Editing a minibinder against a Streptomyces anti-sigma factor

The target is the anti-sigma regulatory factor (Ser/Thr protein kinase) of Streptomyces harbinensis.

Target sequence: MDAVCITADQHTVVWNLAARPQVIRRWRDTASAAVVELGAGEPVVQVVRLGVSELLTNVARHVEDPNCRLEISKVGPVLYVQVSDRSFEFPRIARVAPGWDTEGGRGLWLLRSQVSALGCTRTAVGKNVWFRCDRAARW

Starting binder: SLRRALAELADRYGGLGASPERVLQIIARLIMDAASDGKDPDSARSEIYEVLRESYGIRISREDFDELFRSIRERVENNEDFVLWKPR

Folding the sequences together gives this model.
Amino acid sequence: MDAVCITADQHTVVWNLAARPQVIRRWRDTASAAVVELGAGEPVVQVVRLGVSELLTNVARHVEDPNCRLEISKVGPVLYVQVSDRSFEFPRIARVAPGWDTEGGRGLWLLRSQVSALGCTRTAVGKNVWFRCDRAARW
Amino acid sequence: SLRRALAELADRYGGLGASPERVLQIIARLIMDAASDGKDPDSARSEIYEVLRESYGIRISREDFDELFRSIRERVENNEDFVLWKPR
């Protein structure tokens, strides 16, 4: 079940989904198409593809309830991408590059280096992990 | 509590245009964002208010927003319920 919310004051696309490993590529491609429609250039599209893949993979691997919400918002010259899930366990991101045998940690570490901001907010039912891309308006 | 204050505002306005939890998350994110850019969040307060209304359709008076902003900023600065990972 997908939800899309576009208003005169808002450029936001929202999906409710179950983050299962088998569908992560599909959602990465869906998000990619959405940010292209929002006017993102190819470098930003690639960062969004990486970020969506990593955020959904973390839900699939570490959150018992796979139900989550993916939201992409264009705010002036930037894009925000966020995933809300139902686990209160905040992700850990190593200060140095994780080893090749460390599952799940390398993706967020890489993402942090490619986005202008990466954060997490606790919600009433879990958490919201988000990142910002700065180059929406110049793409 | 901050969530309860937002729920009471939602009742008073007949809805905020988004759930109380989403409004909290958006404001907190924008405060964290300003800080990550090296800006004083208080200097960005009016811009954040305009983003809420224009980009997210959030229905809230400037007076109620200013009170919420103060409370949310304090929680963000105390790293309570919020984490920012800076580049590098």

All structures here, and all judgements of whether binding rises, falls or holds, are computed rather than measured.

Step 1. Does the binder attach better after G to K at position 57? Prediction: No, about as before. This loop glycine has no steady target contact, and lysine only grazes target D9, apparently gaining little from the opposite charge. The starting binder remains the template, the best design so far, on which each step builds.

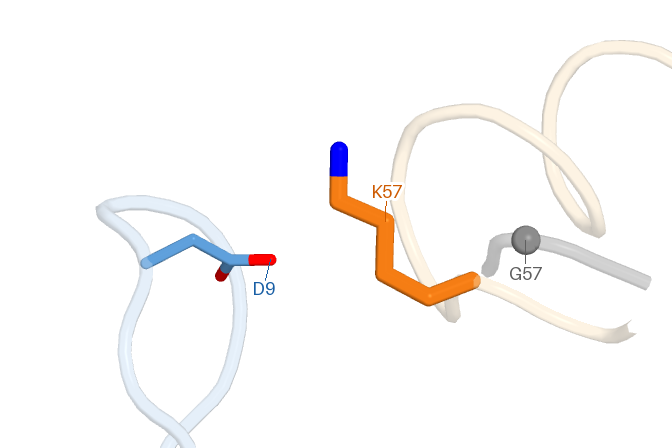
G to K at position 57 beside target D9, with the old side chain gray, the new one orange and target residues blue. In every panel, a dashed line is a polar contact in that particular model; the text follows the consensus of the predictions, so the two can differ.

Step 2. Would E to R at position 54 tighten or loosen the grip? Prediction: Neither, likely. The glutamate in helix 3 only brushes target D9, and arginine finds no lasting partner, so reversing this charge seems to matter little. The template stays.

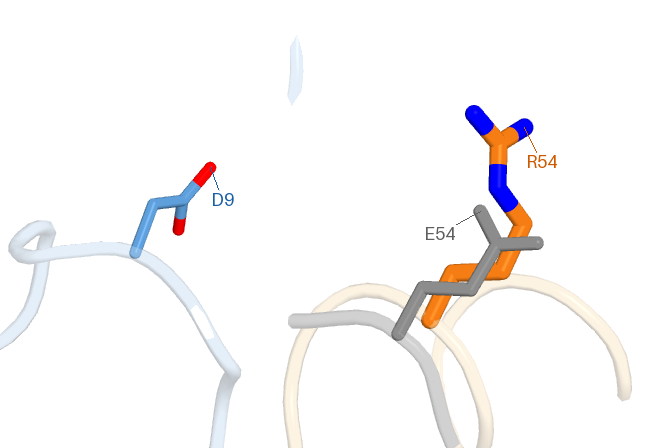
E to R at position 54, with target D9.

Step 3. True or false: with Y to R at position 56, the binder no longer matches the template's binding? Prediction: True, it binds less well. The tyrosine in helix 3 rests against target S73 and V75, a patch that may suit a ring better than a flexible, charged chain. The variant cannot be placed reliably on the target and is dropped.

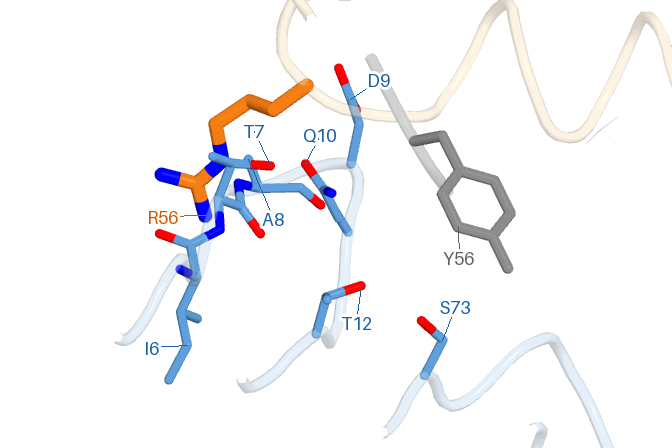
Y to R at position 56, overlaid on the earlier pose near target D9, Q10, T12 and S73.

Step 4. What outcome is expected from L to K at position 84? Prediction: Binding likely comparable to the template. Leucine in the binder's strand lies against target W130, whereas lysine just skims target L118 and G119. That hydrophobic contact appears dispensable, but the template keeps leucine.

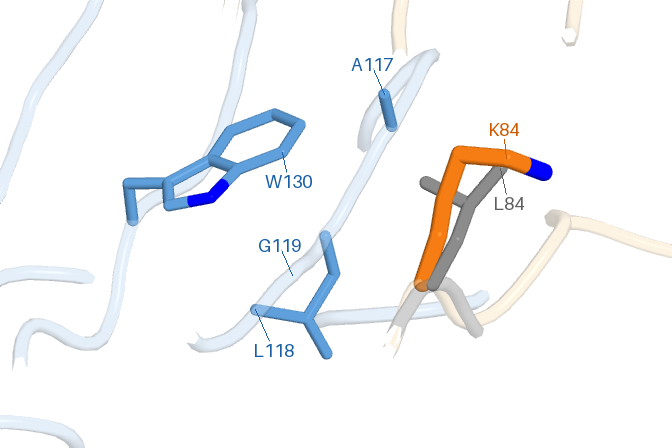
L to K at position 84, with target A117, L118, G119 and W130.

Step 5. What is the verdict on D to E at position 37 with D to Q at position 81? Prediction: Unfavourable; binding goes down. Binder D37, in helix 2, forms a salt bridge with target R132, and binder D81, in a loop, forms another with target R122. Lengthening one acid and neutralizing the other could disturb these pairs, but the new pose is uncertain and the effects cannot be separated. Neither edit is kept.

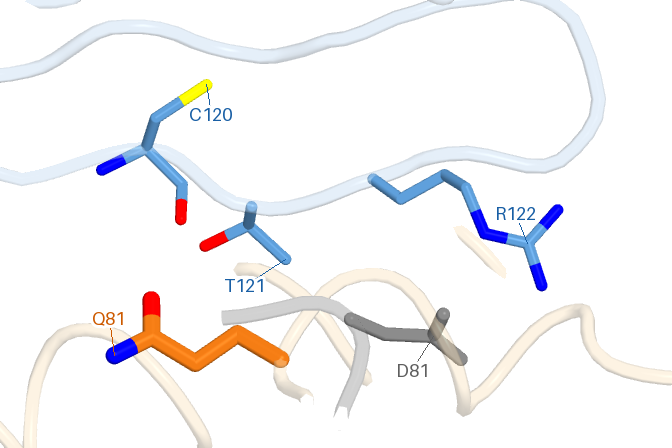
D to Q at position 81, overlaid on the earlier pose with target C120, T121 and R122.

Step 6. What happens with R to M at position 29 and R to E at position 53? Prediction: Binding probably improves. In helix 2, methionine gives up arginine's hydrogen bond to target Q82 and nestles against target Y80, Q82 and W130. A flexible, nonpolar chain plausibly suits this aromatic patch. Position 53, in helix 3, has no steady contact either way, though it may still contribute. Elsewhere, binder Q25 gains a hydrogen bond to target S84, and binder S55 bonds to target T12 and K74. Both edits enter the template.

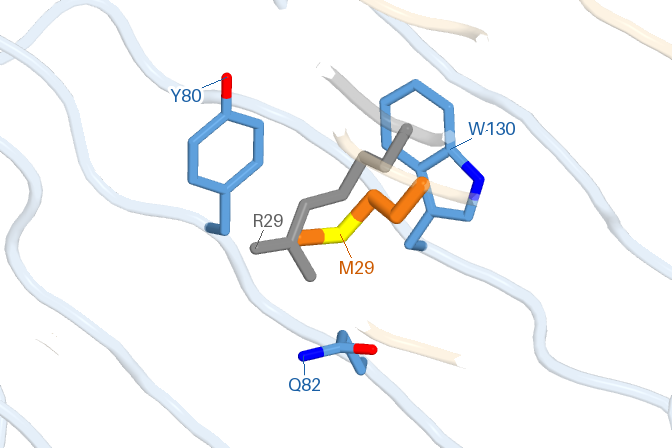
R to M at position 29, with target Y80, Q82 and W130.

Step 7. Does the binder attach better after M to F at position 29? Prediction: No, far less well. No dependable pose emerges. The space beside target Y80, Q82 and W130 may accept a bendable chain but not a rigid ring. Methionine stays.

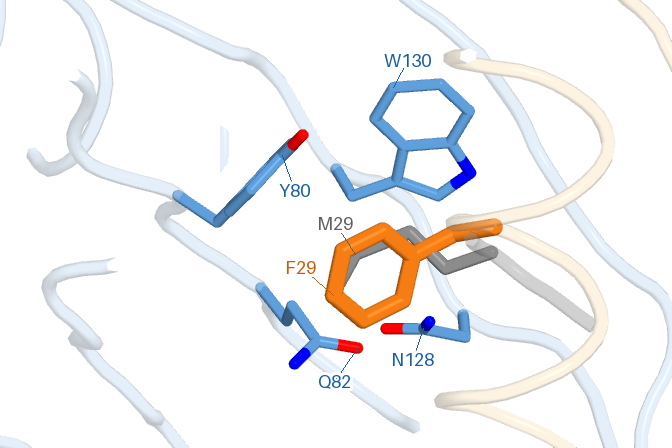
M to F at position 29, with target Y80, Q82, N128 and W130.

Step 8. Would E to D at position 21, R to Y at position 22 and W to Y at position 85 tighten or loosen the grip? Prediction: Tighten it. In helix 2, the shorter D21 loses a hydrogen bond to the backbone of target A124. Binder Y22 replaces a salt bridge to target E71 with a hydrogen bond and lies against target R69 and E71. In the strand, Y85 loses tryptophan's packing with target R112 but adds a hydrogen bond to the backbone of target P91. All three edits carry forward, their separate shares unclear from this step.

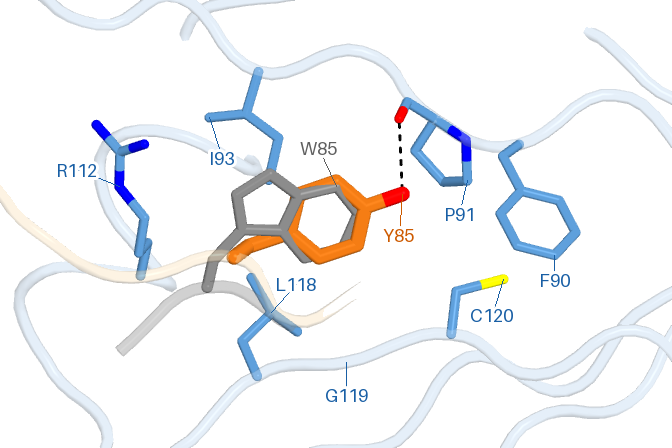
W to Y at position 85, with target P91, I93, R112 and L118.

Step 9. True or false: with Y to W at position 85, the binder no longer matches the template's binding? Prediction: True, it binds less well. Both rings contact target P91, I93 and L118 through C120, but tryptophan lacks the hydrogen bond to P91. When a ring fills this site, tyrosine's hydroxyl seems to help. Y85 stays.

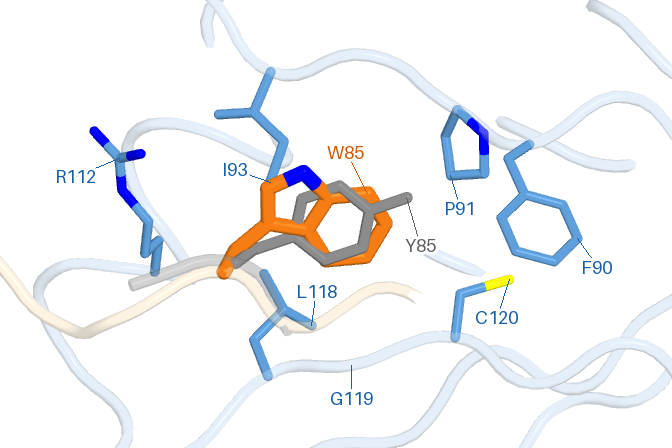
Y to W at position 85, with target P91, I93, L118 and C120.

Step 10. What outcome is expected from Y to F at position 22, V to L at position 83 and K to A at position 86? Prediction: Binding likely much impaired. Phenylalanine lacks the hydroxyl that can bond to target E71, leucine may crowd the strand's contact with target F90, and alanine removes a loop lysine that grazes target R112. With no trustworthy pose, the cause remains open. The template is unchanged.

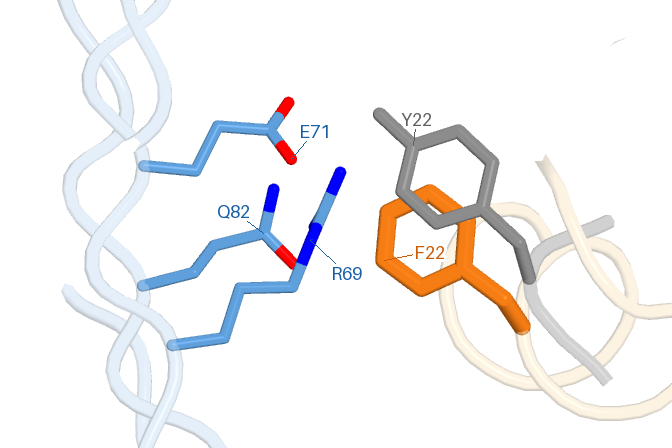
Y to F at position 22, overlaid on the earlier pose with target R69, E71 and Q82.

Step 11. What is the verdict on M to R at position 29, E to R at position 54 and Y to W at position 85? Prediction: Strongly unfavourable; binding drops sharply. Binder R29 regains its hydrogen bond to target Q82 while binder Q25 loses its own. Position 54 only brushes target H11 either way, and W85 forfeits the bond to target P91. The loss exceeds that from tryptophan alone, which suggests, without isolating it, a cost from R29. None is kept.

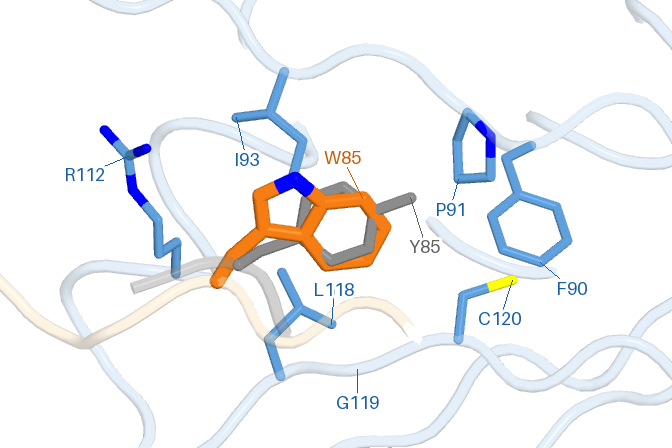
Y to W at position 85, with target P91, I93, R112 and L118.

Step 12. What happens with S to Y at position 55? Prediction: Binding probably improves. Serine in helix 3 bonds through its backbone to target T12. Tyrosine instead spreads over target H11, V75 and G76 and hydrogen-bonds to the G76 backbone, so broader packing plausibly explains the gain. Y55 joins the template.

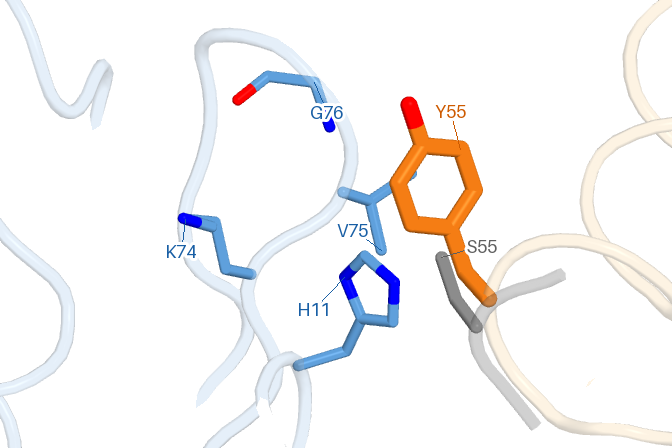
S to Y at position 55, with target H11, K74, V75 and G76.

Step 13. Does the binder attach better after Y to Q at position 55? Prediction: No, far less well. Glutamine makes only glancing contact with target H11, T12, K74 and V75. A flexible polar chain apparently cannot replace the ring's flat surface, and the template retains tyrosine.

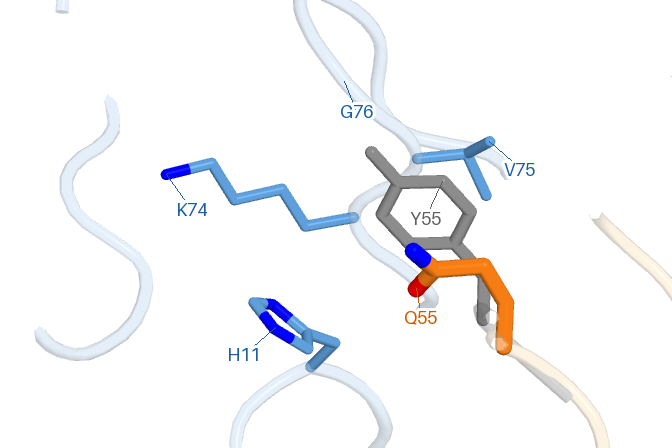
Y to Q at position 55, with target H11, K74, V75 and G76.

Step 14. Would D to S at position 33 tighten or loosen the grip? Prediction: Tighten it. This helix 2 position trades its salt bridge with target R132 for side-chain and backbone hydrogen bonds to the same arginine. It still bonds to target Y80 and sits against Y80 and W130. A small, neutral hydroxyl may be easier to bury beside those rings than a charge. S33 carries forward.

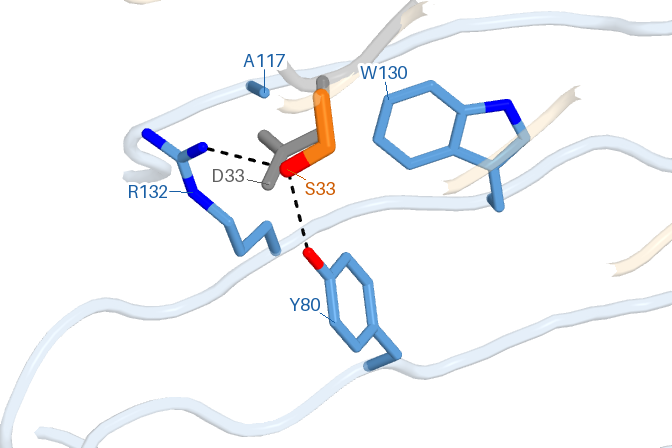
D to S at position 33, with target Y80, A117, W130 and R132.

Step 15. True or false: with D to G at position 81, the binder no longer matches the template's binding? Prediction: False; it binds about as well. Glycine loses the salt bridge and packing with target R122 but preserves their backbone hydrogen bond, which may be the more important link. The template keeps D81.

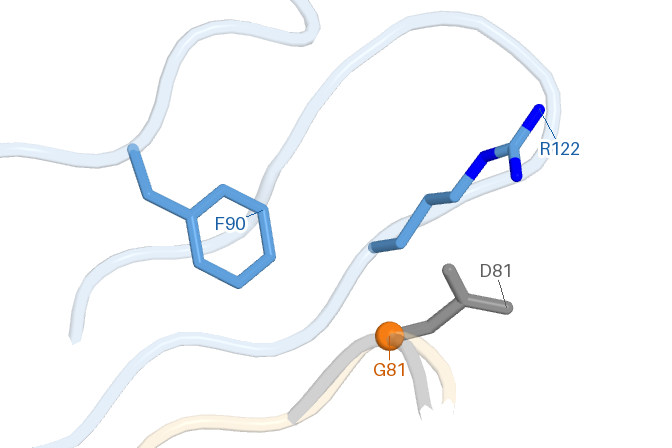
D to G at position 81, with target F90 and R122.

Step 16. What outcome is expected from E to R at position 54 on the present template? Prediction: Likely comparable binding. Glutamate has no steady partner and arginine scarcely reaches target H11, consistent with a peripheral position. Elsewhere, binder R88 comes near the like charge of target R95. The edit is set aside.

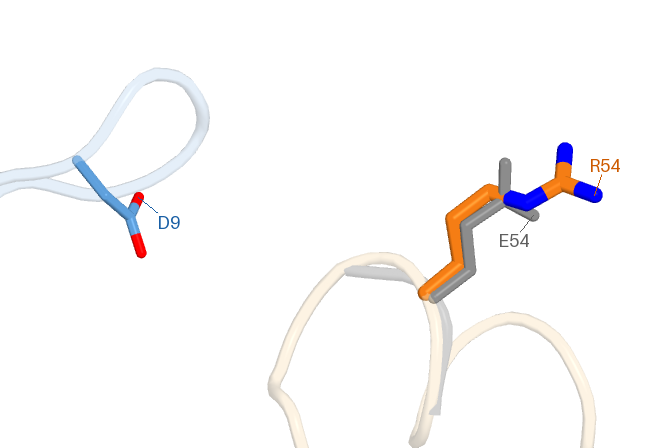
E to R at position 54, with target D9.

Step 17. What happens with Y to E at position 85 and R to K at position 88? Prediction: Binding probably stays level. Glutamate loses tyrosine's packing and hydrogen bonds and merely grazes target R112, while the loop lysine loses arginine's hold on target R95. Backbone bonds from binder D81 and V83 to target R122 and C120 also vanish. The contacts do not explain why predicted binding holds. The template stays.

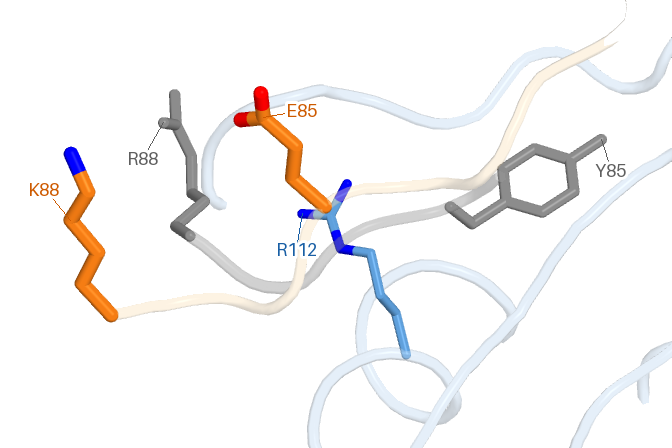
Y to E at position 85 and R to K at position 88, with target R112 and the old binder overlaid on the new pose.

The best design is the template from step 14, predicted to bind far better than the start. Its new residues are D21, Y22, M29, S33, E53, Y55 and Y85.

Final binder: SLRRALAELADRYGGLGASPDYVLQIIAMLIMSAASDGKDPDSARSEIYEVLEEYYGIRISREDFDELFRSIRERVENNEDFVLYKPR

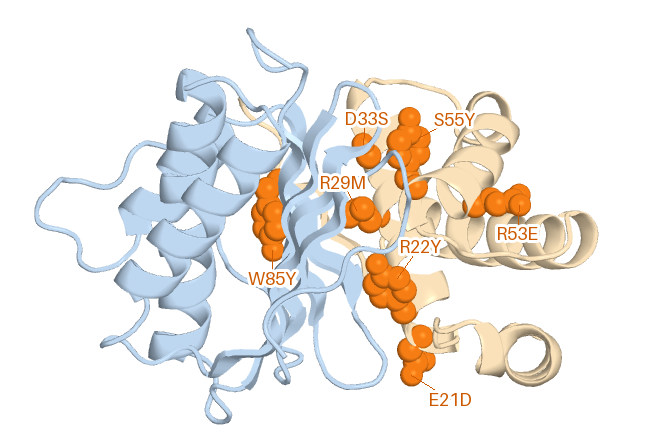
The final complex, with the target pale blue, the binder pale orange and side chains that differ from the start as orange spheres.

What does this target want from a binder? Along helix 2, the predictions favour flexible, nonpolar M29 and small, polar S33 against target Y80 and W130. Binder Y22 meets target E71 and binder D37 pairs with target R132, though neither is tested alone. In helix 3, they favour tyrosines at positions 55 and 56 around target V75. Binder positions 81, 83 and 85 pair backbones with target R122, C120 and L118, and tyrosine is preferred to tryptophan at 85, although one glutamate-bearing variant holds level.

The predictions argue against phenylalanine and probably arginine at binder position 29, glutamine at 55 and arginine at 56, as well as the combined edits tried at 37 and 81 and at 22, 83 and 86. Adding positive charge at 54, 57 or 84 brings no expected gain.